Mutating a nanobody against a nuclear transport factor 2 family protein

The target was a nuclear transport factor 2 family protein from Parvularculaceae.

Target sequence: MPDAFTEILEALKRYYDGLYYGDAVLLESVFHPGAVYHTASGEKPLTYDMPAYMDVVRKRTAPAALGDAYGYDVESVRFAGADTAFAVLTCALMGKRFTDFLSFTRIRGEWRIAAKVFHYDLIEKES

Starting nanobody: EVQLVESGGGVVQPGGSLRLSCVASRIIDRLRAMAWYRQTPGNQRDWLATILRTGGSGYADSVKGRFTVSRDNAKNTVYLQMNSLRPEDTALYYCRDFPNGYWGQGTLVTVSS

Modelled complex:
């Protein structure tokens, strides 16, 4: 039986791959249907429910198609009991450097993201 | 092309120790999350330990307290320190680049009296 640590890392890979390739079906599979998406990094705070978030992913040009380099780091994973985890993931996509705070719950043996709260900085290009 | 190279395998008696190394030998900017696995003939590869770029780690129950994963990011190297070795630890040991799914060729560990 895989360790919960490994299960979270596999879920994070699916999460990142969903974002990188613009694969909304894959991405949606990692989220709880009632999950919250929230950030204060833009001009105004942004909140999506999952249908709205997946629609954004489907409609935008995928990072892979933009030529973004593949790669992410998992900075930490913490557990509270058998069914709650918190992961910090960083990556650089679409001209932004993201720091994602991802809260997970395990329900009926399945880990899913219940909240994505994140920050980004704009990546300055040199000419 | 990325190539991961394991080393440090050998023959030891029960209760002995070995340290395995896994070195990236080609164009990897830096190692990210890395994992160790092992395989006996006719079986699937078993996960043993994972180490994050930042040093956080997790272990399979079968090796907790006996094995320690560590890394030297300046050398693009990950290590597996194996203590209190048992005959059932006999296997081919692999490292894995977790995000990209690359595997090394393996290093053989034999524990026998």
């Amino acid at each position: 039986m895989p360790d919960a640590f490994t299960e979270i890392l596999e879920a994070l890979k699916r999460y990142y791959d969903g974002l990188y390739y613009g694969d909304a079906v894959l991405l949606e599979s990692v989220f709880h249907p009632g999950a919250v998406y929230h950030t204060a990094s833009g001009e105004k705070p942004l909140t999506y429910d999952m249908p709205a978030y997946m629609d954004v992913v489907r409609k935008r040009t995928a990072p892979a198609a933009l030529g973004d380099a593949y790669g992410y780091d998992v900075e930490s994973v913490r557990f509270a009991g058998a069914d709650t985890a918190f992961a910090v993931l960083t990556c650089a996509l679409m001209g932004k450097r993201f720091t994602d705070f991802l809260s997970f719950t395990r329900i009926r043996g399945e880990w899913r993201i219940a909240a994505k709260v994140f920050h980004y900085d704009l990546i300055e290009k040199e000419s | 092309e990325v190539q991961l190279v394991e080393s440090g395998g050998g023959v030891v008696q029960p209760g002995g120790s070995l340290r395995l190394s896994c070195v990236a030998s080609r164009i990897i900017d830096r190692l990210r999350a890395m994992a160790w696995y092992r395989q006996t003939p006719g079986n699937q590869r078993d996960w043993l330990a994972t180490i994050l770029r930042t040093g956080g780690s997790g272990y399979a129950d079968s090796v907790k307290g006996r094995f320690t994963v560590s890394r030297d990011n300046a050398k693009n190297t990950v290590y597996l320190q194996m203590n209190s070795l048992r005959p059932e630890d006999t296997a081919l040991y692999y490292c894995r680049d977790f995000p990209n799914g690359y595997w090394g060729q393996g290093t053989l560990v034999t524990v026998s009296s």

Every structure and change in binding described here was computed rather than measured, and is at best a plausible estimate.

The first candidate, T54G+N100Y, was predicted to bind far more weakly than its parent, the starting nanobody. In CDR2, Thr54 had rested against the target's Glu75 and hydrogen-bonded to its backbone, while Asn100 in CDR3 had lain against the target's Tyr70. The mutant could not be placed reliably on the target. Glycine has no hydroxyl to offer a strand backbone, though the bulkier tyrosine may also have contributed.

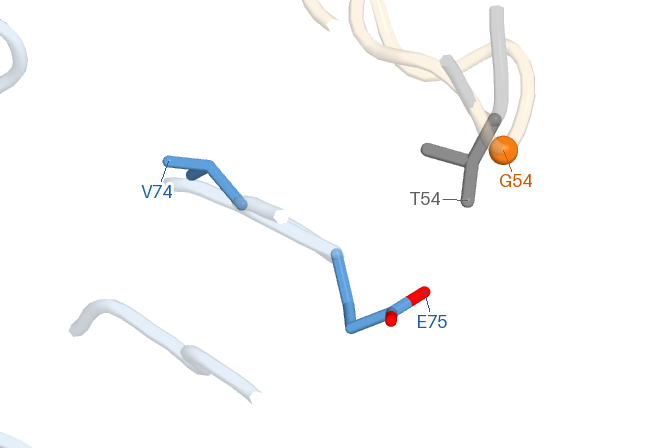
T54G beside the target's Val74 and Glu75, with the old side chain in gray, the new one in orange and target residues in blue. Throughout, dashed lines are the polar contacts of just the one model drawn; the text counts only contacts that most of the models share.

R32H, in CDR1, brought a large predicted loss. Arg32 had lain along the target's Gly71, Tyr72 and Asp73, with a hydrogen bond to the Tyr72 backbone and a salt bridge to Asp73. Histidine is shorter and mostly uncharged, so it probably could not reproduce these contacts, but there was no trustworthy complex to inspect.

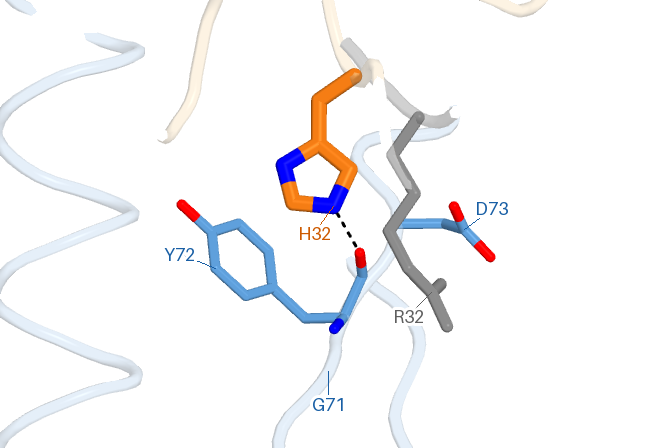
R32H with the target's Gly71, Tyr72 and Asp73.

With F98L, in CDR3, predicted binding was much weaker. Phe98 had leaned on Leu9 and Glu10 in a target helix. Leucine is also hydrophobic, but it may have fitted less well than the broad ring in this setting. How the mutant would sit on the target remained uncertain.

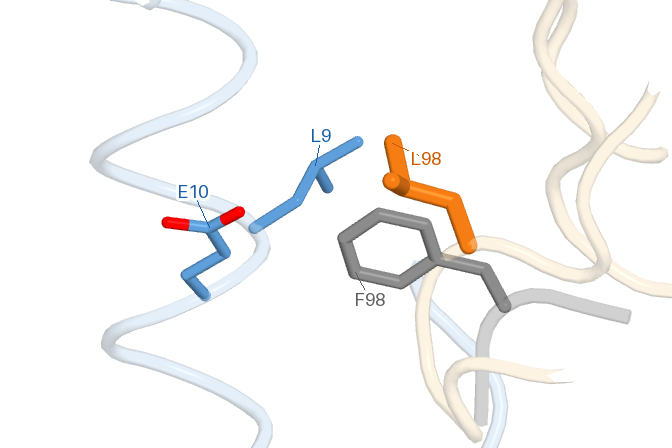
F98L with the target's Leu9 and Glu10.

L52E+R53Q+G56E+P99Q was predicted to destabilize the complex greatly, and gave no convincing bound arrangement. In CDR2, Leu52 had nestled among the target's Phe5, Leu9, Val74 and Ser76, Arg53 had formed salt bridges with its Asp73 and Glu75, and Gly56 had grazed its Phe5. Pro99 in CDR3 had met the target's Lys13 and Tyr72. Putting a charge into a largely hydrophobic patch and removing the partner of two acidic residues were both plausible causes, although no mutation was isolated.

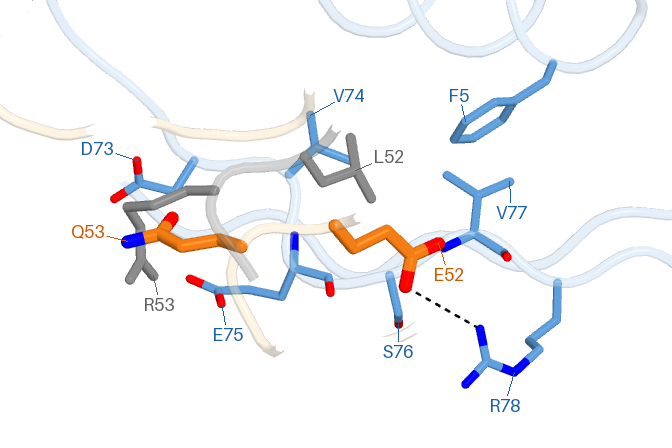
L52E+R53Q with the target's Phe5 and the stretch from Asp73 to Arg78.

G56Q gave a predicted gain. Where the CDR2 glycine had only brushed the target's Phe5, glutamine lay against the ring and hydrogen-bonded to the backbone of the target's Val77. It seemed to suit this spot between helix and strand, offering methylene groups to a hydrophobic surface and an amide to a polar backbone. This candidate became the parent.

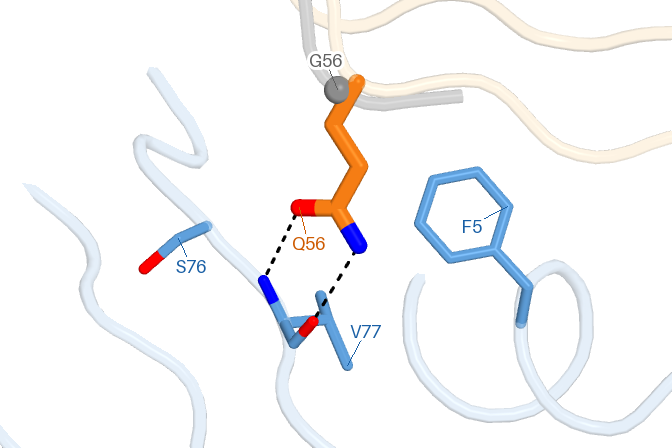
G56Q with the target's Phe5, Ser76 and Val77.

Next came R32E+T50A+L52I+F98M, for which predicted binding was far weaker and no dependable complex emerged. Glutamate replaced the arginine paired with the target's Asp73, which could have turned attraction into repulsion. The other mutations shrank or reshaped Thr50, Leu52 and Phe98, all of which had touched the target's Leu9, so poorer hydrophobic packing could also have been responsible.

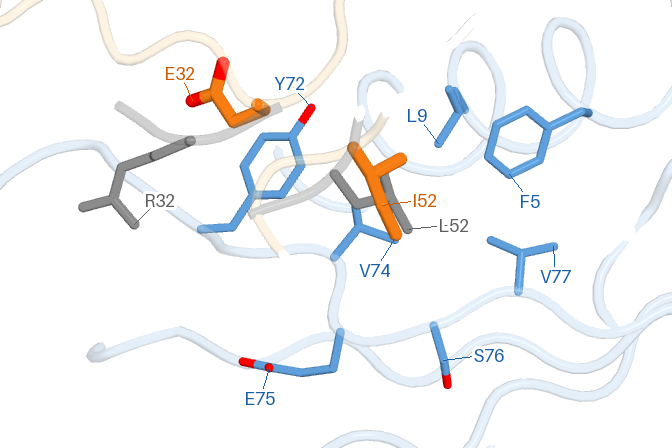
L52I+R32E with target residues including Phe5, Leu9, Tyr72 and Val74.

L52P+S57D, both in CDR2, produced a large predicted loss and left the binding geometry unresolved. Proline removed the leucine side chain that had spanned the target's helix and strand, and it may have distorted the loop. Aspartate put a charge where Ser57 had skimmed the target's hydrophobic Phe5. Either could have done the damage.

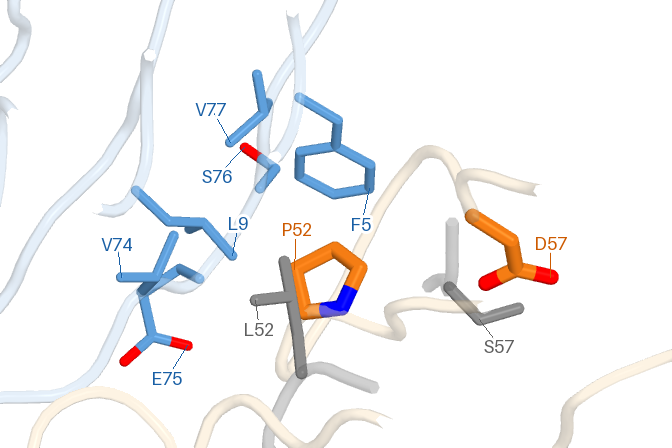
L52P+S57D with the target's Phe5, Leu9 and Val74 through Val77.

R32G+F98L left predicted binding about the same, and was not kept. The nanobody shifted on the target: Gly32 hardly reached Asp73, and Leu98 left the helix to lie against Tyr72, with a hydrogen bond between their backbones. The backbones of the binder's Ala33 and Tyr59 gained hydrogen bonds to the target's Asp73 and Thr6, respectively, while the binder's Arg30, Trp47 and Thr50 lost contacts. Since F98L alone had been a large predicted loss, removing the arginine side chain apparently allowed a different fit. A mutation's effect can depend heavily on its companions.

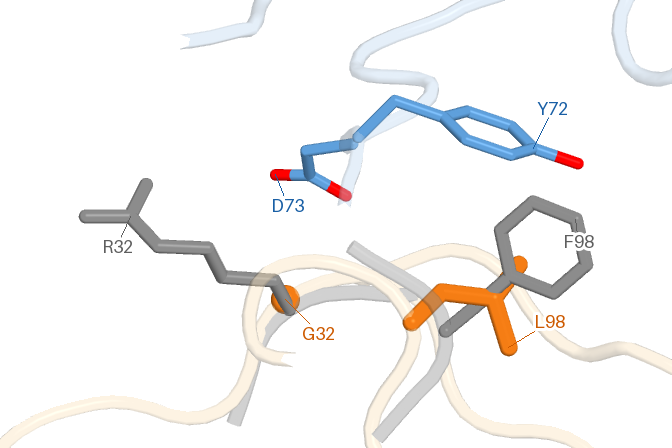
F98L+R32G near the target's Tyr72 and Asp73, with the old binder laid onto the new pose.

R32G+F98V+P99I+N100F was predicted to bind about as tightly as the parent, which stayed in place. Gly32 gave up the salt bridge to the target's Asp73, and Val98 only grazed its Lys13. Ile99 still met the target's Lys13 and Tyr72 but lost a backbone hydrogen bond to Tyr70, against which Phe100 now lay. The contacts did not explain why these losses cost so little, but Arg32 and Phe98 were evidently replaceable in some combinations.

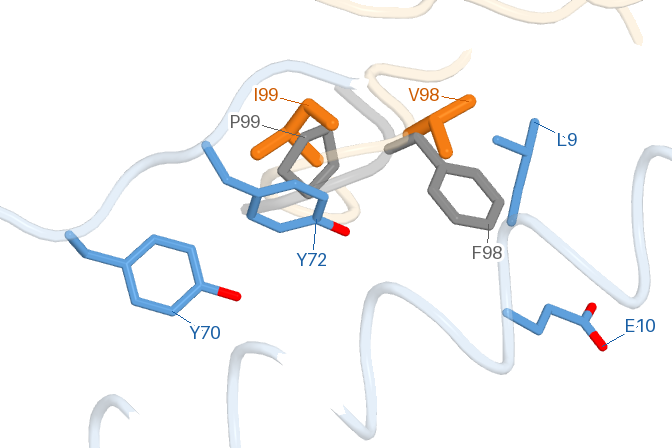
P99I+F98V with the target's Leu9, Glu10, Tyr70 and Tyr72.

G58A+P99T was predicted to stabilize the complex. In CDR2, Ala58 set a methyl group against the target's Phe5, which glycine had scarcely reached. Thr99 kept proline's backbone hydrogen bonds to the target's Lys13 and Tyr70 and its contact with Tyr72. Nearby packing adjusted, with the binder's Phe98 trading the target's Glu10 for Thr6. Better coverage of Phe5 or a less constrained CDR3 might have helped, and both mutations were carried into the new parent.

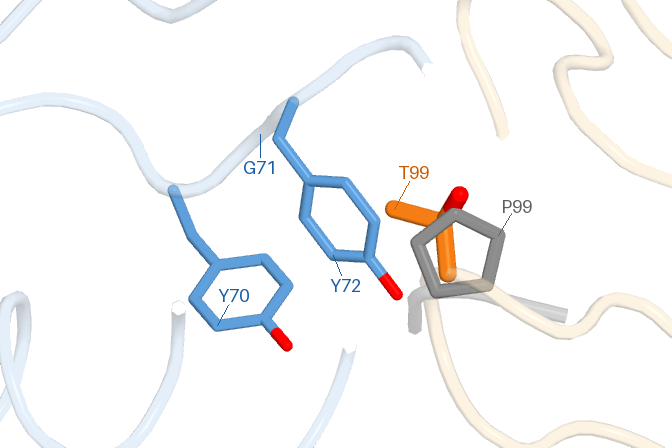
P99T with the target's Tyr70, Gly71 and Tyr72.

D29Y+N100H made no appreciable difference to predicted binding and was set aside. Position 29 in CDR1 had no lasting contact with the target as either residue. His100 lay more fully against the target's Tyr70 than asparagine had in this parent, and Thr99 joined it there, but the binder's Arg30 lost its salt bridge to Asp73.

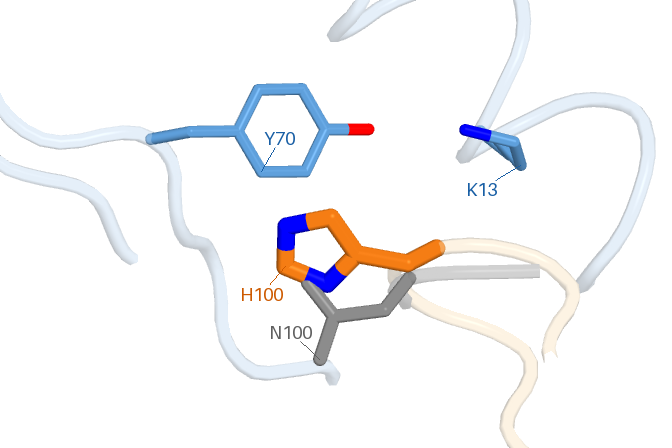
N100H with the target's Lys13 and Tyr70.

With G101D, in CDR3, predicted binding was essentially unchanged, and the parent was retained. Glycine had made no consistent contact, whereas aspartate rested against the target's Lys13. The charges were complementary, but no salt bridge appeared, and a loose contact between well-hydrated side chains may be worth little.

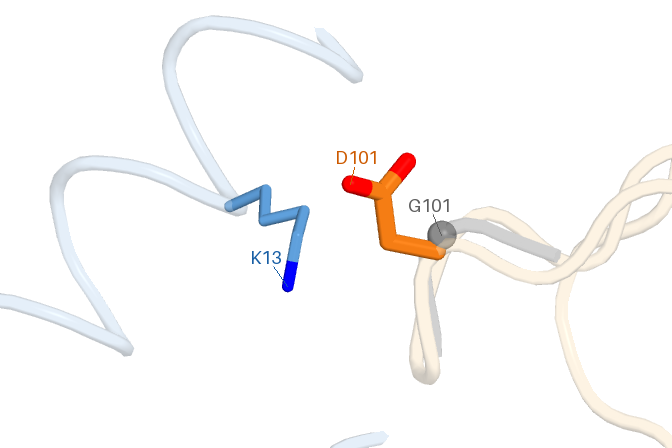
G101D with the target's Lys13.

T50V+R53K+F98Y+T99W was predicted to bind much more weakly. Val50 added a contact with the target's Leu9, but Lys53 paired only with its Asp73, where arginine's broader charged group had also engaged Glu75. Tyr98 lost touch with the target's Thr6. Trp99 spread over the target's loop from Tyr70 to Tyr72, without the backbone hydrogen bonds to Lys13 and Tyr70. The added packing probably failed to repay the lost polar contacts, though the blame could not be assigned to one mutation.

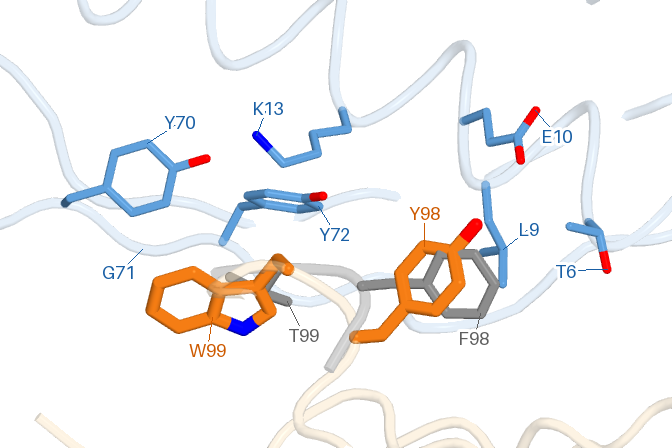
T99W+F98Y with target residues including Thr6, Leu9, Lys13, Tyr70 and Tyr72.

N100H alone was predicted to be neutral. As before, the histidine ring turned a glancing contact with the target's Tyr70 into a fuller one, but this was not enough to displace the parent.

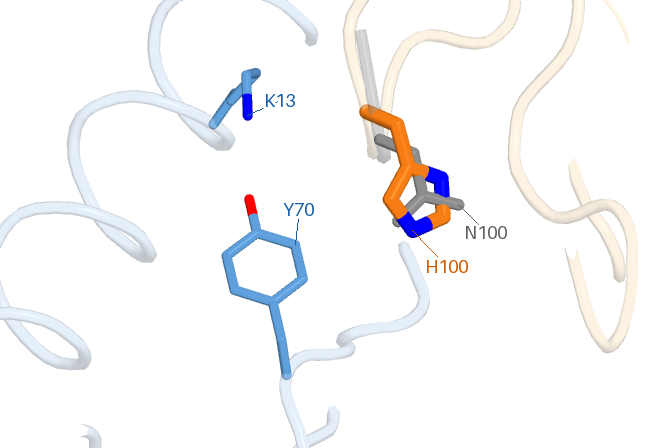
N100H beside Lys13 and Tyr70 of the target.

F98I brought neither a predicted gain nor a loss, and was dropped. Phenylalanine had rested on the target's Thr6 and Leu9, whereas isoleucine only brushed Leu9, Lys13 and Tyr72. The binder's Arg96 also lost its salt bridge to the target's Glu10. These contacts did not explain why isoleucine was tolerated when leucine alone had not been, although the two were tried in different parents.

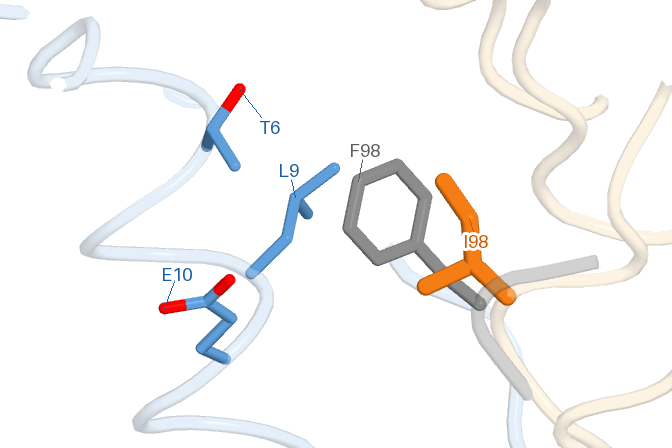
F98I with the target's Thr6, Leu9 and Glu10.

Predicted binding was weaker with A58L. Leucine touched the target's Phe5 as alanine had, but the binder's Gln56 lost its own contact with that ring. The larger side chain may have crowded a space that suited a methyl group, and Ala58 stayed.

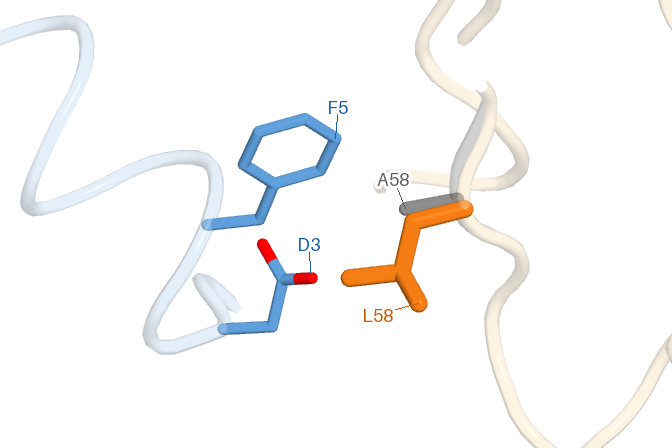
A58L with the target's Asp3 and Phe5.

I28G+S57T+N100H+G101D was predicted to bind more tightly, and all four mutations were kept. Positions 28 in CDR1 and 57 in CDR2 had no persistent target contact before or after. His100 and Thr99 settled against the target's Tyr70, and Asp101 lightly touched its Lys13. N100H and G101D had each been neutral in this same parent, so the gain presumably came from their combination, from indirect effects of the other two on loop shape, or from both.

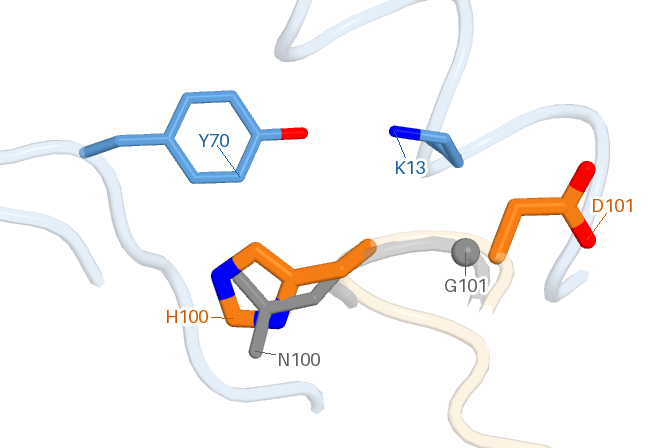
N100H+G101D with the target's Lys13 and Tyr70.

That candidate was the best overall. It differed from the start by I28G+G56Q+S57T+G58A+P99T+N100H+G101D, and had far stronger predicted binding and a confidently modelled interface.

Final nanobody: EVQLVESGGGVVQPGGSLRLSCVASRIGDRLRAMAWYRQTPGNQRDWLATILRTGQTAYADSVKGRFTVSRDNAKNTVYLQMNSLRPEDTALYYCRDFTHDYWGQGTLVTVSS

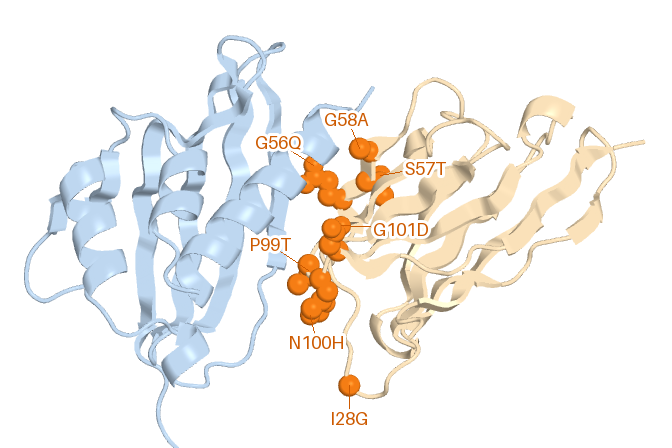
The whole final complex, with the target in pale blue, the binder in pale orange and side chains that differ from the start as orange spheres.

The predictions favored a binder that covered the target's hydrophobic patch around Phe5 and Leu9 with side chains of the right size. Leu52 spanned helix and strand, Thr50 and a small Ala58 lay against Phe5, and Gln56 combined contact with that ring and a hydrogen bond to the target's Val77 backbone. Phe98 covered the target's Thr6 and Leu9. Aliphatic replacements there were sometimes tolerated, but never came with a predicted gain.

Around this patch, the predictions favored positive charge facing the target's acidic residues: Arg30 and Arg32 at Asp73, Arg53 at Asp73 and Glu75, and Arg96 at Glu10. The binder's Thr54 supplied a hydrogen bond to the strand backbone. In CDR3, the favored arrangement kept the backbone of position 99 bonded to the target's Lys13 and Tyr70, with His100 beside Tyr70.

The predictions argued against enlarging position 58 to leucine and against R32H or F98L alone. Less directly, since these came with other mutations, they argued against replacing Leu52, Arg53 or Thr54, placing acidic side chains near the target's Phe5 or Asp73, and putting tryptophan at position 99.